# Nanobody substitutions against a PASTA domain-containing protein

The target was a PASTA domain-containing protein from Nocardioides.

Target sequence: MRRLAGLVLALTTTGVLMAGCGDPKVSPEEGAEGTAASRAEVEEAVREVADVARGAGLEVGRLTGGWSVCTPEPPSLEYDAGGGGDPGDLSPAAMVAKVTDALEAAGWKVENAGTDPRPYGVLTRGDLRASVGVSRRYPGQVTVGVVGPCVDTTNEQDDLLGETYDVPLD

Starting nanobody, numbered sequentially: QVQLVETGGGLVQPGGSLRLSCTASGFIGFNYSFTWYRQAPGKQRELVAVINVLFGTTNYTDSVRGRFTISRDNTKNMVYLQMNSLKPEDTAVYYCNVNGGKSWGQGTQVTVSS

All structures and changes in binding were computed predictions, and none was checked by experiment.

## CDR1 and CDR2, with a look at CDR3

The first design carried I28E in the binder's CDR1, where isoleucine had grazed target R62 and R137. By the model, it was about as likely to bind as the starting nanobody, which remained the reference. The glutamate only brushed target R137 and Y138, apparently forming no useful charge pair.

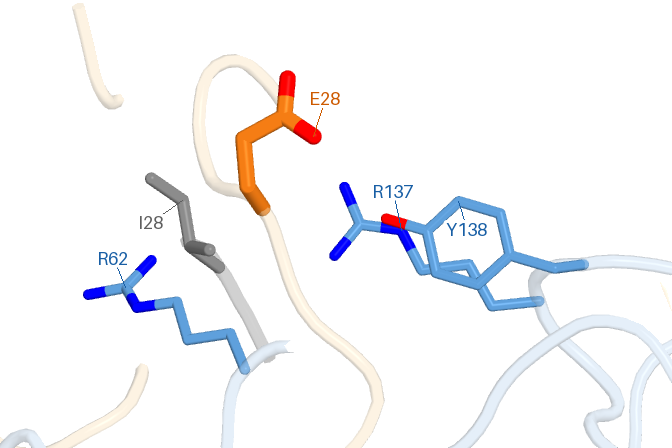
I28E near target R62, R137 and Y138, with the old side chain gray, the new one orange and target residues blue. Here and below, any dashes link polar atoms that lie close in one sampled model; a bond that most other predictions lack is treated as absent in the text.

Next came F27Y with F55S. Binder F27 had rested against target R137, and F55, in CDR2, against target strand residues R129 to S131, V146 and V147. The model made binding far less likely and gave no reliable pose. Losing the bulk of F55 was a plausible cause, but neither substitution was tested alone.

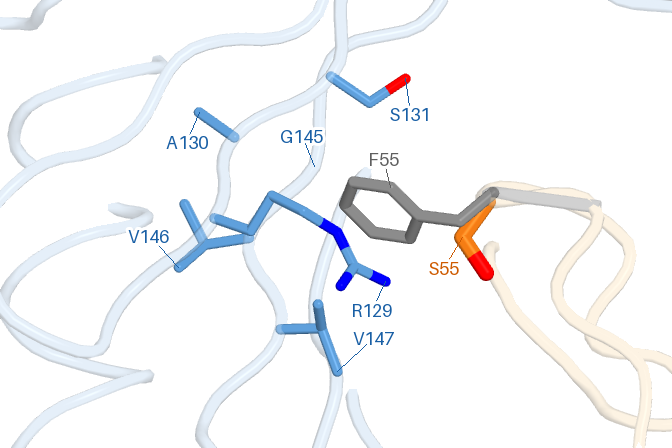
F55S laid onto the reference pose, beside target R129 to S131 and G145 to V147.

N52S and F55W together replaced the binder asparagine that hydrogen-bonded to target D80 and enlarged the ring beside target R129 and V147. This design was less likely to bind, by the model. Its placement was uncertain, so contacts could not explain the loss.

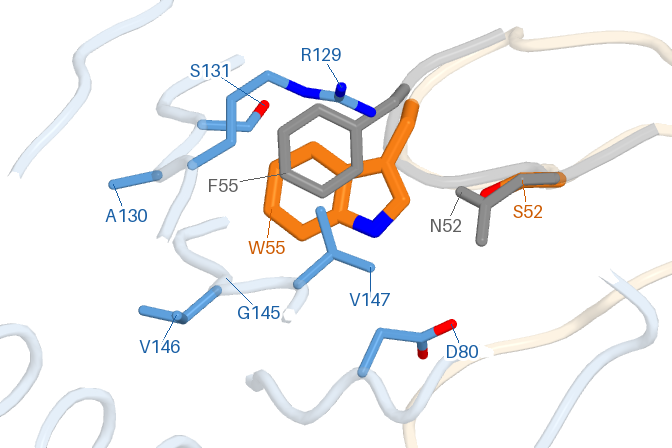
N52S and F55W laid onto the reference pose, near target D80, R129 and V147.

L54Q was paired with N99D in CDR3. Binder L54 had lain against target G145, while N99 had bonded backbone to backbone with target G162. Binding became far less likely in the model, with no dependable pose. The glutamine may have spoiled a nonpolar contact, or the aspartate may have been repelled by the target's acidic residues.

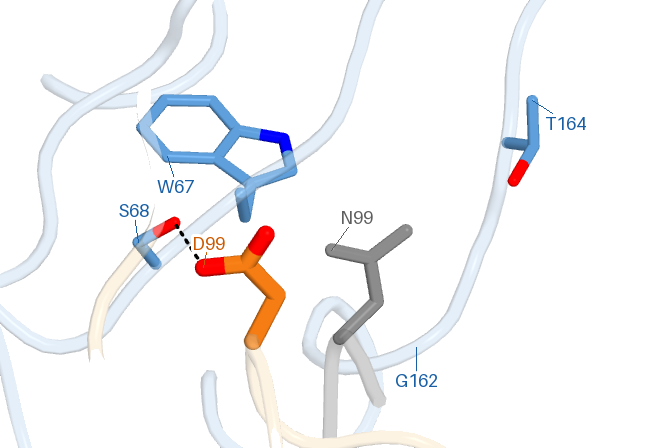
N99D with target W67, S68, G162 and T164.

## Around target D80 and the neighboring strands

I28E returned alongside G29R, at a binder glycine that had only skimmed target T64, R137 and Y138. The model judged this design more likely to bind, and it became the reference. In a shifted pose, binder E28 leaned on target R137, while R29 formed a salt bridge with target D80 and hydrogen bonds to S68 and the G66 backbone. Since I28E alone had been neutral, the arginine's reach to the aspartate probably supplied the gain.

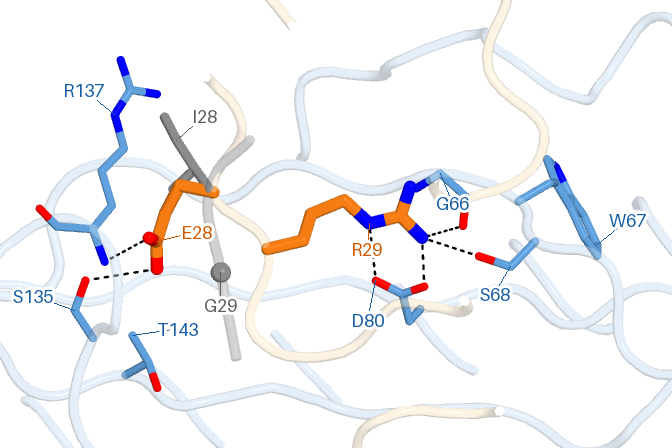
G29R and I28E, with the old binder laid onto the new pose, near target G66, S68, D80 and R137.

F55R replaced the binder ring that now lay against target R129 and V147. The modelled likelihood of binding was essentially unchanged, and the reference kept phenylalanine. The arginine paired with target E78 and hydrogen-bonded to the G148 backbone, so polar contacts seemed able to compensate for the ring.

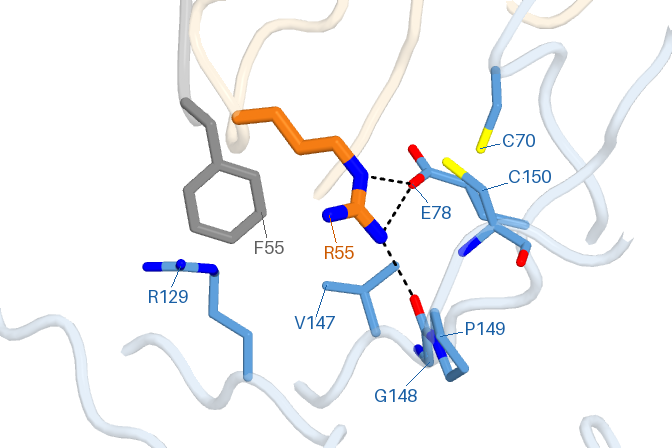
F55R among target E78, R129, V147 and G148.

Y32F removed the hydroxyl from a CDR1 tyrosine that had hydrogen-bonded to target R136. Binding was about as likely as before, by the model, and the substitution was left behind. The phenylalanine lost that bond and merely grazed target S68, suggesting that the bond had been worth little.

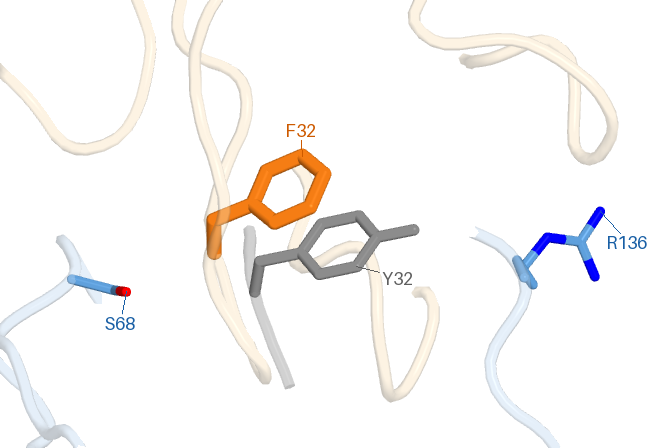
Y32F with target S68 and R136.

V53A trimmed a CDR2 valine that had made no consistent contact with the target. This design was more likely to bind in the model and took over as the reference. The alanine scarcely reached target D80, but the pose moved: binder F30 left D80 for target G83 and G84, and binder R29 lost its bond to target S68 while meeting T164. The smaller side chain may have let its neighbors settle better.

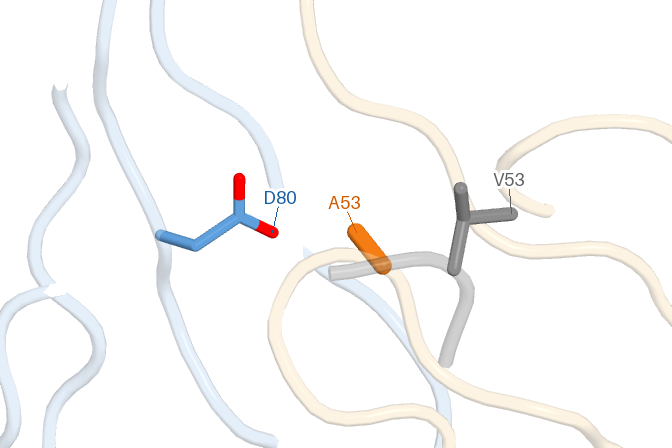
V53A near target D80, with the old binder laid onto the new pose.

R29F and F55Y were then combined. Binder R29 had run along target T64 to G66 and paired with D80, while F55 had covered target V122, R129, S131 and V147. By the model, the pair was far less likely to bind. No trustworthy pose emerged; loss of the salt bridge was a reasonable suspect, though the tyrosine could have contributed.

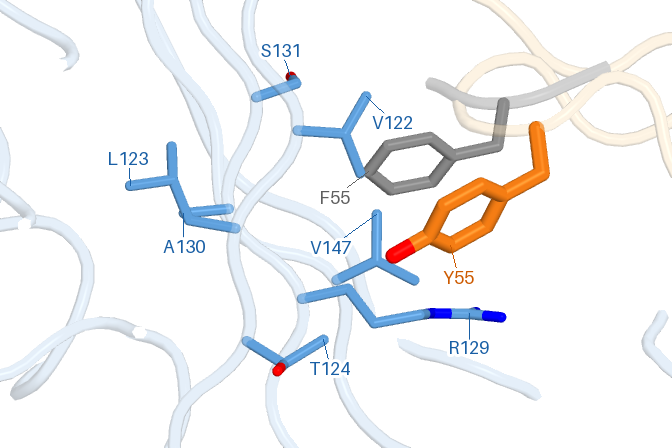
F55Y beside target V122, R129, S131 and V147.

S33G removed a CDR1 side chain that had hydrogen-bonded to target S68. Binding became more likely, according to the model, making this the new reference. Glycine had no lasting target contact, but binder N31 gained a bond to the target V144 backbone and binder K102 met target G162, as a few other contacts lapsed. Extra room or backbone freedom perhaps outweighed the lost bond.

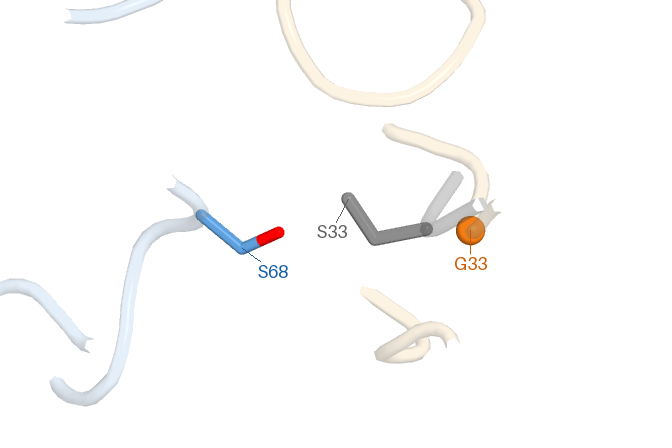
S33G beside target S68.

F30S took away the CDR1 ring that had lain over target G83 and G84, amid S135, Y138, Q141 and T143. The model rated this design far less likely to bind and could not place it reliably. Glycines leave a strand's backbone exposed to a flat ring, and serine was presumably too small and polar to cover that surface.

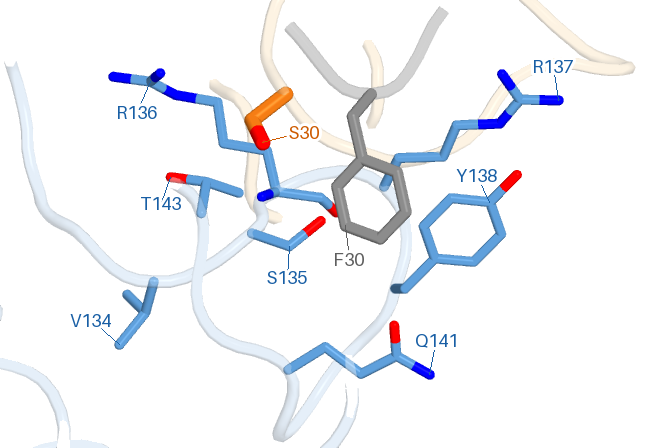
F30S laid onto the reference pose, near target S135, Y138, Q141 and T143.

## CDR3 and the target segment around G162

G101S and K102N changed CDR3 together. Binder G101 had brushed target G162, while K102 had rested on it and formed a salt bridge with target E163. The design was more likely to bind, by the model, and both substitutions entered the reference. Binder S101 only skimmed target L161 and G162, whereas N102 hydrogen-bonded to the G162 backbone. That short-range bond may have suited the site better than a flexible lysine's salt bridge, but the two substitutions were never separated.

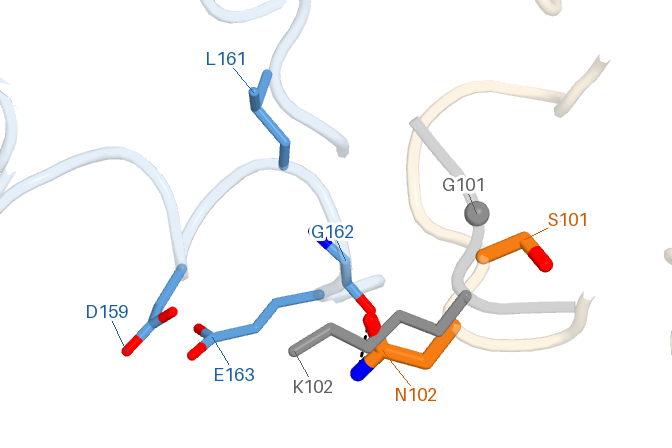
G101S and K102N with target D159, L161, G162 and E163.

F55W was tried again, now with G100Y. Binder F55 had contacted target V122, R129, S131 and V147, and the G100 backbone had bonded to target L161 and T164. Modelled binding was far less likely. The tryptophan kept only V122 and R129, the tyrosine's backbone bonded to target G162 instead, and binder R29 lost its bonds to target T64. Either larger residue could have disturbed the fit.

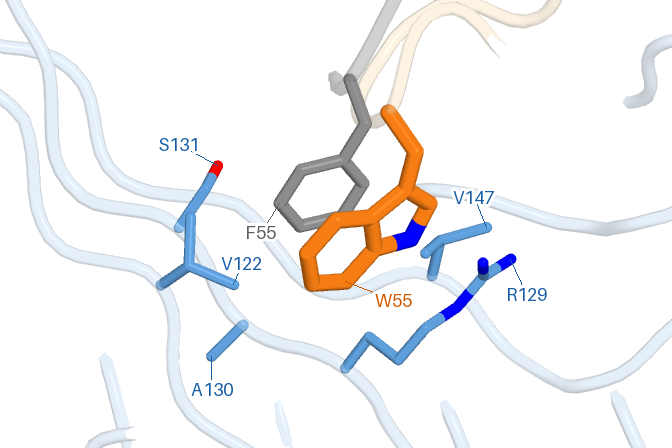
F55W against target V122, R129, S131 and V147.

## CDR2 and CDR1 on the strand face

L54T shortened a binder leucine that had spanned target D80, S131 and G145 to V147. This left the nanobody far less likely to bind in the model. The threonine hydrogen-bonded to target E78, but the pose shifted, parting binder F27 from target R137 and breaking binder R29's bonds to target T64. The new polar contacts apparently could not replace leucine's broad nonpolar fit.

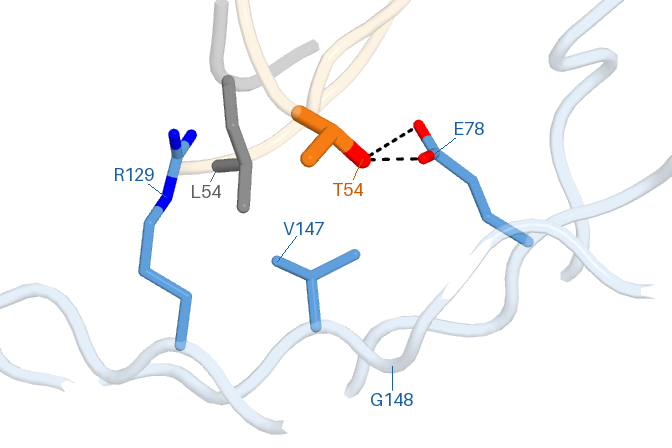
L54T, with the old binder laid onto the new pose, near target E78, R129, V147 and G148.

R29G restored the binder's original glycine, removing the arginine that had engaged target T64, G65, D80 and T164. By the model, the reversion was less likely to bind than the reference. Only the backbone bond to target R137 survived at this position, supporting the inference that the arginine side chain had driven the earlier gain.

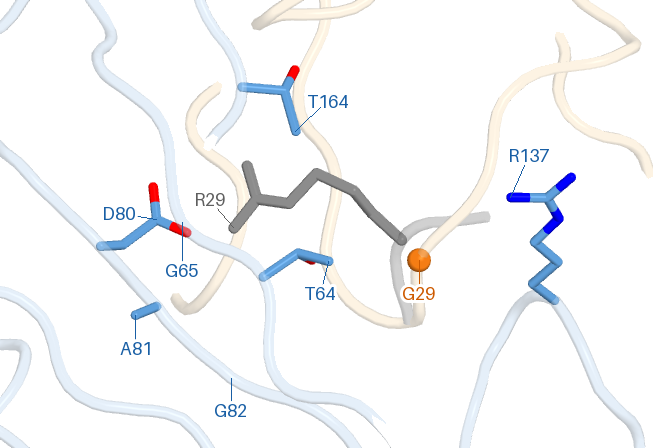
R29G with target T64, G65, D80, R137 and T164.

## The whole interface

The best design carried I28E, G29R, S33G, V53A, G101S and K102N. By the model, it was far more likely to bind than the starting nanobody, and its interface was predicted with confidence.

Final sequence: QVQLVETGGGLVQPGGSLRLSCTASGFERFNYGFTWYRQAPGKQRELVAVINALFGTTNYTDSVRGRFTISRDNTKNMVYLQMNSLKPEDTAVYYCNVNGSNSWGQGTQVTVSS

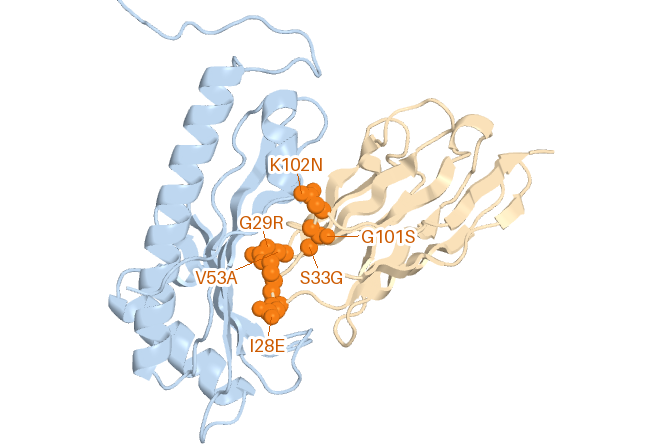
The final complex, with the target pale blue, the binder pale orange and side chains that differ from the start as orange spheres.

The predictions favored a binder anchored on the target's strands: arginine at binder position 29 reaching target D80, phenylalanine at 30 over target G83 to G85, and leucine at 54 across target G145 to V147. Binder position 55 accepted phenylalanine or arginine, through different contacts. Small residues were preferred at binder positions 33 and 53, as was the pairing of S101 and N102 beside target G162.

The predictions argued against stripping binder position 29 of its side chain or putting small polar residues at 30 or 54. Serine, tyrosine or tryptophan at 55, aspartate at 99 and tyrosine at 100 also warranted caution, although each was tried only alongside another substitution.